The starting design is an antibody Fv directed at ThiS, a sulfur carrier protein from Veillonella. Its heavy chain lies across the target's strands, its light chain holds the glycine-rich C-terminal tail, and the two meet around a phenylalanine at the base of that tail. All structures and binding effects described here, however plausible, are computed rather than measured.

Target sequence: MVRLLVNGNSVEIAEPISLAHWLESKGYGIKTVAVELDGTIVGPEAYEAIILSDGMQIEVVSFVGGG

Starting design: VH: EVQLVQSGAEVKKPGESLKISCKGSGYTSRRLIIGWVRQMPGKGLEWMGLILPYFGYIEYSPSFQGQVTISADKSITTAYLQWSSLKASDTAMYYCARMLLVLGAGLESWGQGTLVTVSS VL: DIVMTQTPLSSPVTLGQPASISCRSSQSLSWFDIYNLLSWLQQRPGQPPRLLIYEASNRASGVPDRFSGSGAGTDFTLKISRVEAEDVGVYYCMQYYELPRTFGGGTKVEIK

Predicted complex (target, then binder):
């Protein structure tokens, strides 16, 4: 069980997954969002390598829907 | 509500450089998107691109890629649009706007516009 | 790029009568089958654009209820139930489904 804060809201996921996988599972396109993880801006090149873990704080901003 | 104030009208000659500004509050907000829009005399609106000042993320419309530079001053409240070498065809009204977020609260506001005239 | 096609180009209307503006996109603007990422803007003569409608049908703050948006997918409509003198101007649809964001060509509403 992994517990996160996403845009200030508590979110639980069953198992550790990559940031890339989590974004995809929520319908976010990697070219349609901007992400800050634990106060650090992260680019799409890092999304696959980052494994979501307990206590992480994520801010996700969507600036278009698809594409 | 973010209020955007743009720099004043410009009269330039072809080949000159120009940097126009869009000043507002809240540029340190994660949720701020500033878009730039061109309106040529008597014509419609054309999307030029956007910047997320907090993130430093910039996207250009393909028609404007390589033609202009979009930037922002991270320490304050100003976004910029600049040309290295103006053409007569750059004569237009240029707007900055705080653009809608996807699934946001419907907040959008526009600067007053900057008229750029390029003539020999 | 998503092409936005507006009709008519010009809509002369008698004061107090309805106006209807159409906007068609070259591909669906539907996100998750329920959010249509289209907005309507008003530009009065000599003024910057102003947001009227977002998500196809939601009125922005301060927009009179005589303005309504409808439609989904690729076909959208802006209606003004009773045109007032202050409604003169050019109306644009804009998609924010993908980059680049794109505008329709505009529809001029004028009093005849």
């Amino acid at each position: 069980m992994v517990r996160l804060l996403v845009n200030g809201n508590s979110v639980e996921i069953a198992e550790p997954i990559s940031l890339a996988h989590w974004l995809e599972s929520k319908g976010y396109g990697i070219k349609t969002v901007a992400v800050e993880l634990d106060g650090t801006i992260v680019g799409p090149e890092a999304y696959e390598a980052i494994i979501l873990s307990d206590g992480m704080q994520i801010e996700v901003v969507s600036f278009v829907g698809g594409g | 509500e973010v209020q955007l104030v743009q720099s004043g009208a410009e009269v330039k000659k072809p080949g000159e450089s120009l940097k126009i500004s869009c000043k507002g509050s809240g540029y340190t907000s994660r949720r701020l998107i500033i878009g730039w829009v061109r309106q040529m005399p008597g014509k419609g609106l054309e999307w030029m691109g956007l910047i997320l000042p907090y993130f430093g993320y910039i996207e250009y419309s393909p028609s404007f890629q390589g033609q202009v530079t979009i930037s922002a001053d991270k320490s304050i409240t100003t976004a910029y649009l600049q040309w290295s070498s103006l053409k007569a065809s750059d004569t237009a009204m240029y707007y900055c706007a705080r653009m809608l977020l996807v699934l946001g609260a419907g907040l959008e506001s526009w600067g007053q516009g900057t008229l750029v005239t390029v003539s020999s | 790029d998503i092409v936005m096609t507006q009709t008519p180009l010009s809509s002369p209307v008698t004061l107090g009568q309805p106006a209807s503006i159409s906007c068609r996109s070259s591909q669906s603007l539907s996100w998750f089958d329920i959010y249509n990422l289209l907005s309507w803007l008003q530009q009065r003569p000599g003024q910057p654009p102003r947001l009227l409608i977002y998500e196809a049908s939601n009125r922005a703050s301060g927009v009179p209820d005589r303005f309504s948006g409808s439609g989904a997918g690729t076909d959208f409509t802006l209606k003004i139930s009773r045109v007032e003198a202050e409604d003169v101007g050019v109306y644009y649809c804009m998609q924010y489904y993908e980059l680049p964001r794109t505008f329709g060509g505009g529809t001029k509403v004028e009093i005849k």

Binder residues carry H: or L: for the heavy or light chain and are numbered sequentially along each; target residues have no prefix. H:I33, H:L52, H:Y57 and L:L99 surround that phenylalanine, F63, while H:R30 forms a salt bridge with E36. Each variant is built on and compared with the reference, the best design so far.

H:F55Y adds a hydroxyl to a CDR-H2 ring resting against A34, V35, I41 and V61. This variant is predicted to bind less avidly than the reference. Its pose is uncertain, but such a hydrophobic patch may offer the hydroxyl nothing to replace the water it sheds.

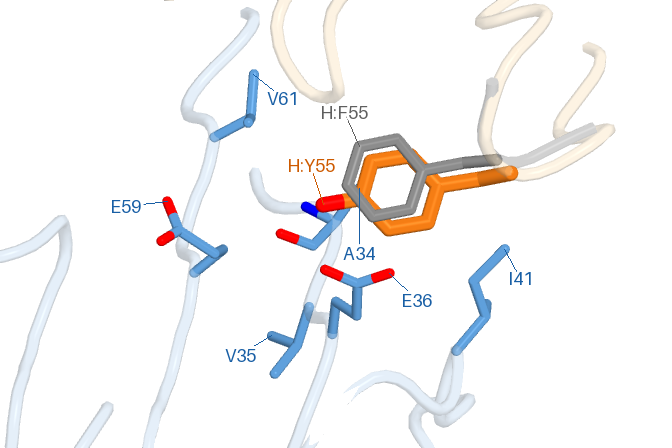
H:F55Y laid onto the reference pose near A34, V35, I41 and V61, with the old side chain gray, the new one orange and target residues blue. In every panel, a dashed line is a polar contact in that particular model; only those that persist from model to model count as bonds in the text.

H:Y54F takes the hydroxyl off the neighboring tyrosine, which leans on E36 and hydrogen-bonds to it. The change pushes predicted binding downward. No dependable pose emerges, though phenylalanine's inability to make that bond is a natural explanation.

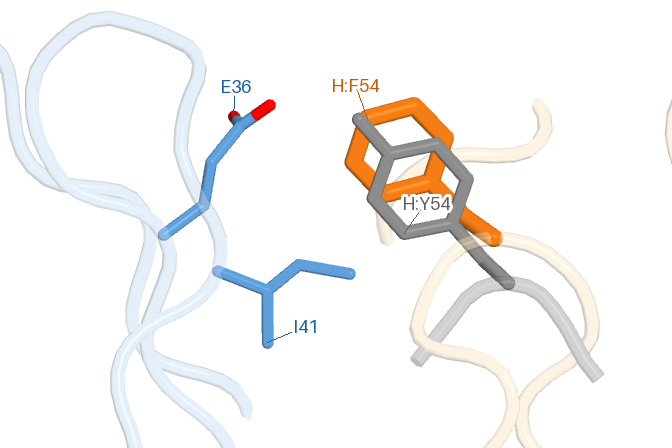
H:Y54F with target residues E36 and I41.

H:V102Q/L:E98Y alters both CDR3 loops. H:V102 pairs its backbone with that of S62 and contacts S62, V64 and G65, whereas L:E98 only grazes the tail. Modelled binding is impaired. Neither new residue can be placed reliably; larger side chains may crowd the tail, but the two effects cannot be separated.

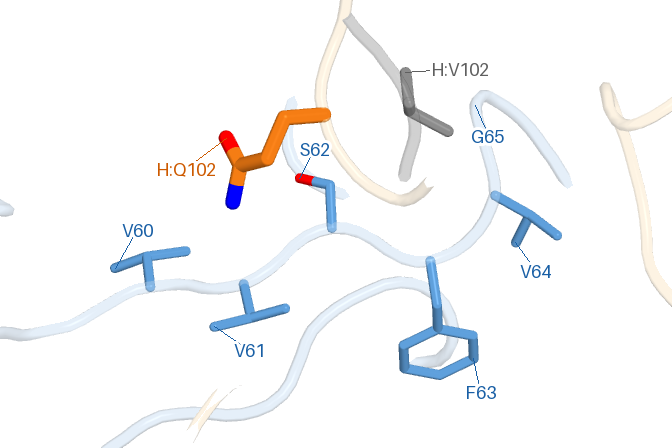
H:V102Q laid onto the reference pose near S62, F63, V64 and G65.

H:Y57V replaces a CDR-H2 ring that touches F63 with a small aliphatic side chain. It leaves the predicted hold on the target tighter and becomes the reference. Valine still reaches F63, and H:L50 now does too, suggesting that less bulk lets F63 settle better among its neighbors.

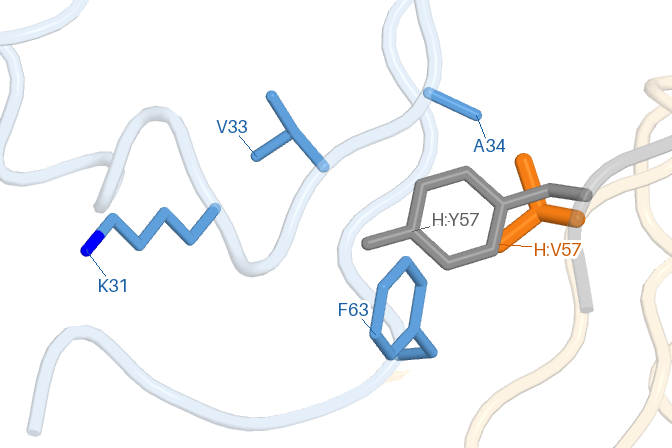
H:Y57V with target residues K31, V33, A34 and F63.

H:A105D/L:Y97M changes a CDR-H3 alanine with no lasting target contact and a CDR-L3 tyrosine that touches G67 and bonds backbone to backbone with G65. The prediction is enhanced binding, so both changes are kept. H:D105 has no stable partner either, L:M97 retains the G65 bond without touching G67, and the bond from H:V102 to S62 disappears. These contacts do not explain the gain.

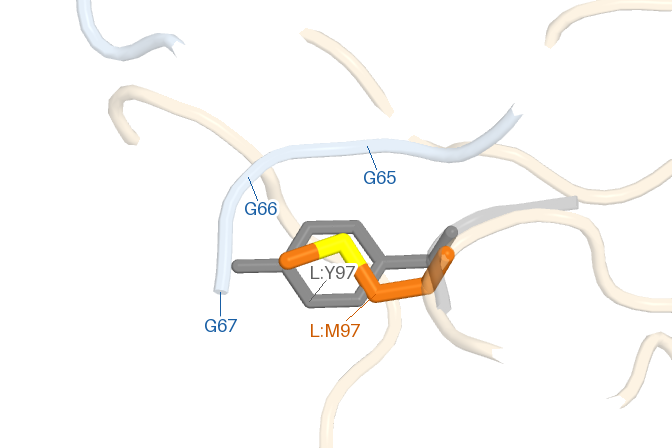
L:Y97M with target residues G65, G66 and G67.

H:V57L lengthens the valine now lying against F63. This variant is expected to bind about as well as the reference, and valine stays. Leucine also contacts F63, and the bond between H:V102 and S62 returns. The position seems to accept either aliphatic side chain.

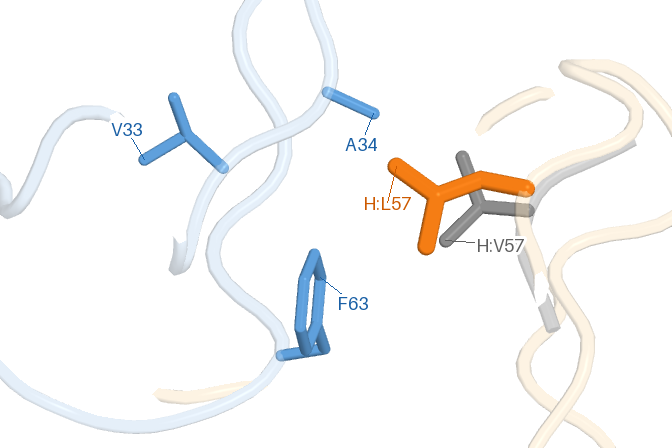
H:V57L with target residues V33, A34 and F63.

H:Y54E puts a carboxylate in place of the tyrosine that bonds to E36 and, in this reference, also touches I41. It drives predicted binding sharply downward. The pose is unresolved, but the probable costs add up: the ring and the hydrogen-bond donor are gone, and a negative charge would face E36.

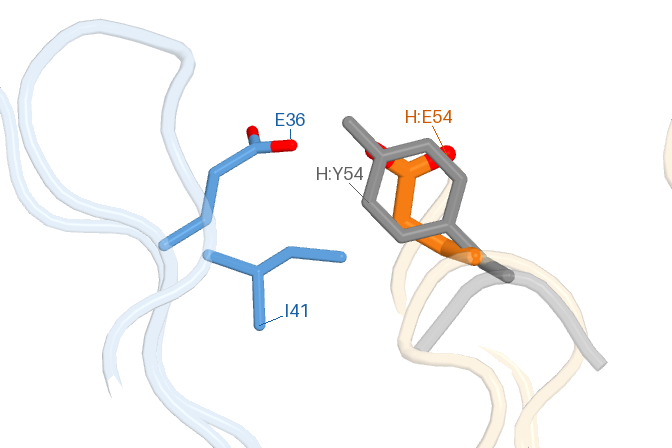
H:Y54E with target residues E36 and I41.

H:F55V/H:E59V introduces two valines into CDR-H2, where H:F55 covers A34, V35, E36, I41 and V61 and H:E59 flanks F63. Computed binding is severely impaired, and no trustworthy pose results. Valine is probably too small to cover the phenylalanine's patch, although losing H:E59 may contribute as well.

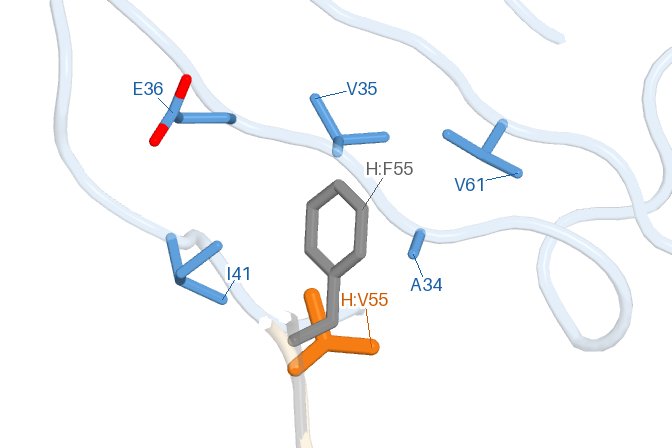
H:F55V with target residues A34, V35, E36, I41 and V61.

H:I33W swaps the CDR-H1 isoleucine beside F63 for tryptophan. It leaves the modelled hold far looser than the reference's. There is no reliable structure to inspect, but the indole plausibly takes up room that F63 needs.

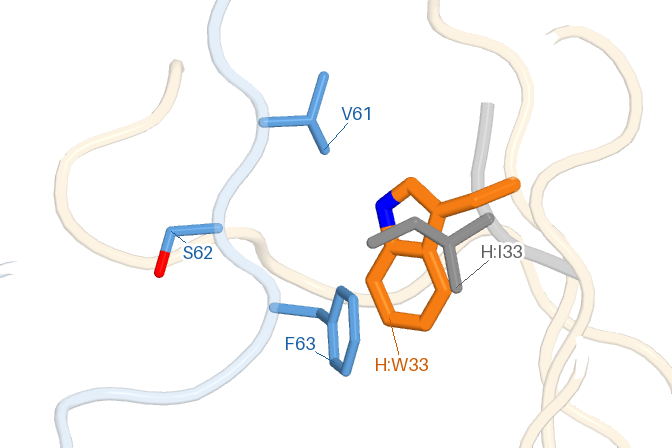
H:I33W with target residues V61, S62 and F63.

L:Y96F removes the hydroxyl from a CDR-L3 residue whose backbone bonds to that of G65. The prediction is no real effect on binding, and tyrosine is retained. The G65 bond survives, although H:V102 stops touching G65. A contact made through the main chain presumably has little use for the hydroxyl.

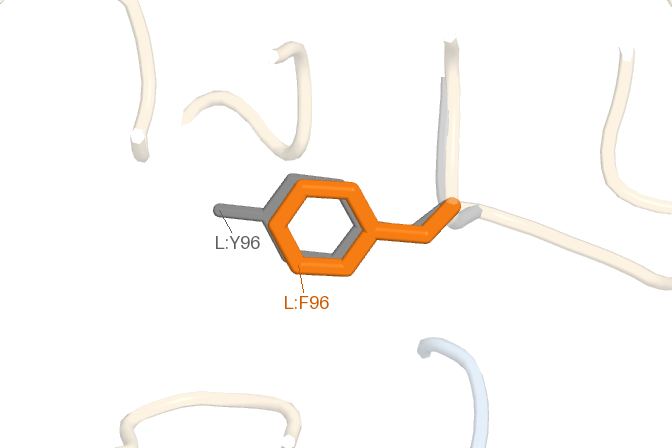
L:Y96F, with no target residue near enough to be drawn.

H:L52I moves the branch point of a CDR-H2 side chain that contacts both V61 and F63. The variant is predicted to bind less avidly than the reference. Isoleucine keeps F63 but loses V61, even as H:V102 regains its bond to S62. Branching next to the backbone may make it harder to span both residues.

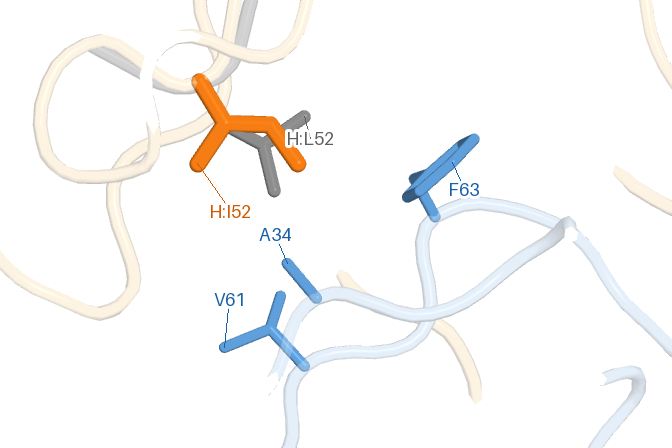
H:L52I with target residues A34, V61 and F63.

H:I33L makes the opposite exchange at the CDR-H1 position touching F63. This pushes predicted binding upward, and the variant becomes the reference. Leucine keeps the F63 contact, H:L101 now meets V61, and H:V102 recovers its S62 bond while letting go of G65. Taken with the tryptophan result, this suggests a site that rewards a change of shape but has little room for extra volume.

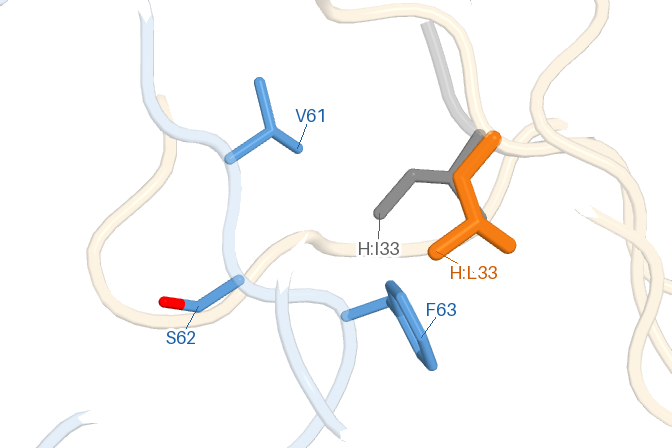
H:I33L with target residues V61, S62 and F63.

H:E59L/L:R101T changes two partners of F63: the glutamate lying against it and the CDR-L3 arginine that hydrogen-bonds to its backbone. Predicted binding is impaired. Leucine still touches F63, but threonine makes no persistent contact with the target. The lost arginine bond is the likelier cause, though neither change is tested alone.

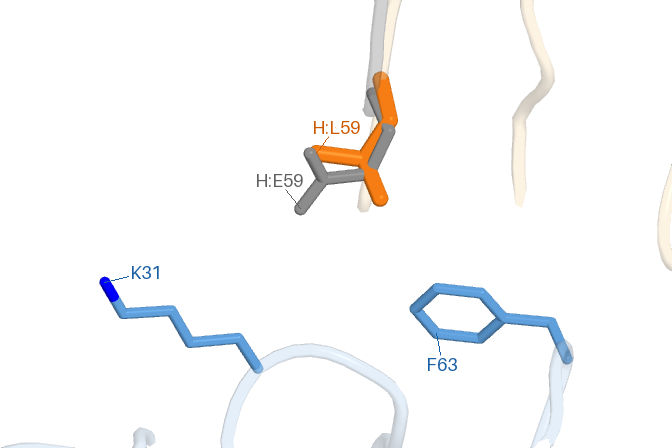
H:E59L with target residues K31 and F63.

L:S30L/L:F32N falls in CDR-L1, where the serine has no regular target contact and the phenylalanine rests on K26 and G27. The pair leaves the computed hold tighter and is carried forward. L:L30 likewise finds no steady partner, L:N32 hydrogen-bonds to the K26 backbone, and L:M97 gains a backbone bond with G66. K26 ends a helix, where free carbonyls could suit an amide donor, but the credit belongs to the pair.

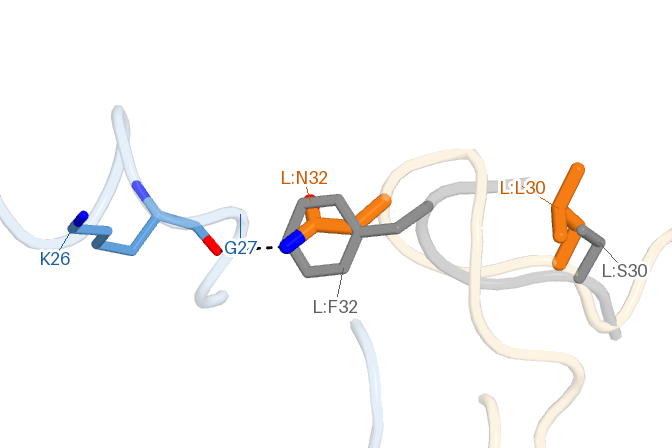
L:S30L/L:F32N with target residues K26 and G27.

H:Y54S keeps a hydroxyl but removes the ring from the tyrosine that bonds to E36 and touches I41. The prediction is greatly reduced binding. Serine merely brushes I41, H:F55 loses I41 and H:E59 loses F63; new contacts from H:R31 to N7 and V61 do not compensate. The ring apparently provides both packing and the reach to bring the hydroxyl to E36.

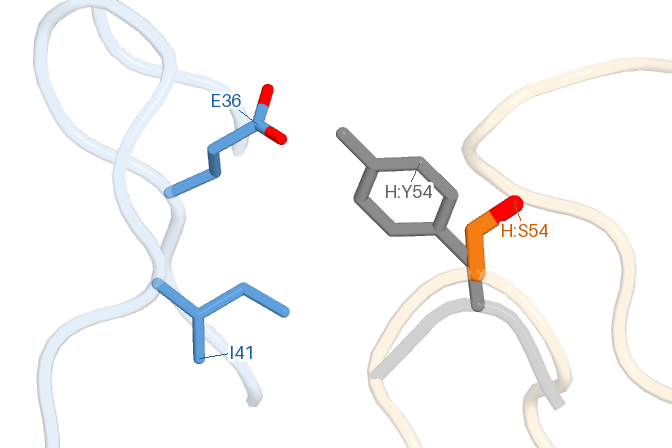
H:Y54S with target residues E36 and I41.

H:Y54K/H:F55W replaces both the tyrosine at E36 and the phenylalanine on the adjoining hydrophobic patch. This variant is expected to bind less avidly than the reference. Lysine forms a salt bridge with E36 but misses I41, while tryptophan keeps A34, I41 and V61 and gives up V35 and E36. H:R31 engages target residues N7 and E59, as H:R30 loses E59 and the binder's own H:E59 loses F63. The new charge pairs seem not to repay the disturbed packing, and either change could be responsible.

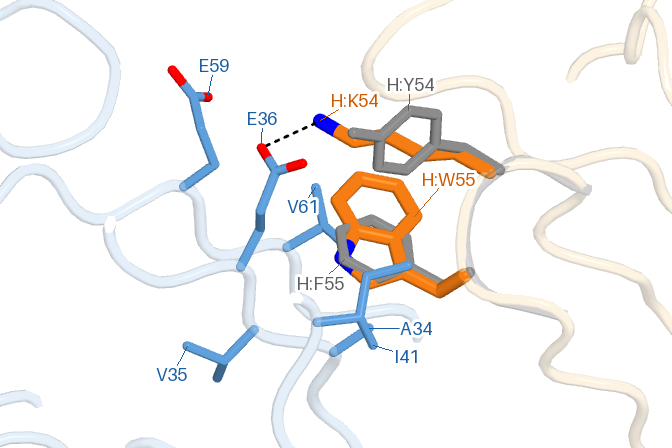
H:Y54K/H:F55W with target residues A34, V35, E36, I41, E59 and V61.

The best design overall carries H:I33L/H:Y57V/H:A105D/L:S30L/L:F32N/L:Y97M and is predicted to bind far better than the starting design.

Final design: VH: EVQLVQSGAEVKKPGESLKISCKGSGYTSRRLLIGWVRQMPGKGLEWMGLILPYFGVIEYSPSFQGQVTISADKSITTAYLQWSSLKASDTAMYYCARMLLVLGDGLESWGQGTLVTVSS VL: DIVMTQTPLSSPVTLGQPASISCRSSQSLLWNDIYNLLSWLQQRPGQPPRLLIYEASNRASGVPDRFSGSGAGTDFTLKISRVEAEDVGVYYCMQYMELPRTFGGGTKVEIK

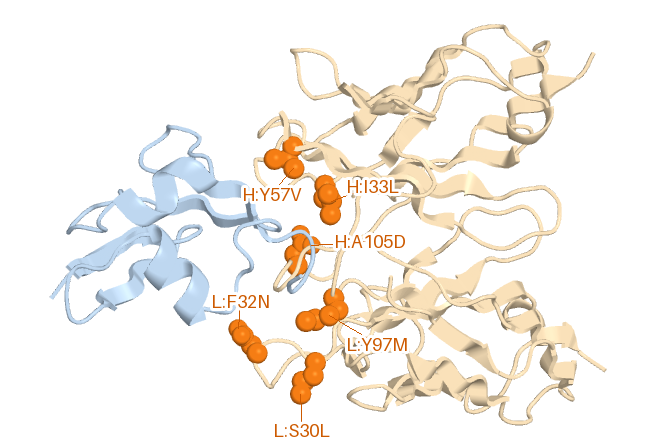
The whole final complex, with the target pale blue, the binder pale orange and the side chains that differ from the start as orange spheres.

The predictions favor a binder that cups F63 in medium-sized aliphatic side chains: leucine at H:33 and H:52 and valine or leucine at H:57, supported by H:L50 and L:L99. On the strands they favor tyrosine at H:54, joining H:R30 at E36, and phenylalanine at H:55 over the hydrophobic patch.

Elsewhere the target mainly offers backbone. H:V102 bonds to S62, L:R101 to F63, and L:Y96 and L:M97 to the tail glycines, with phenylalanine serving about as well at L:96. Asparagine at L:32 appears to suit the helix end, though the evidence for it, as for H:V102 and L:R101, comes from paired changes. The predictions argue against large rings at H:33 or H:57, isoleucine at H:52, an added hydroxyl at H:55, and any loss of the ring or hydroxyl at H:54, especially to a short or acidic side chain.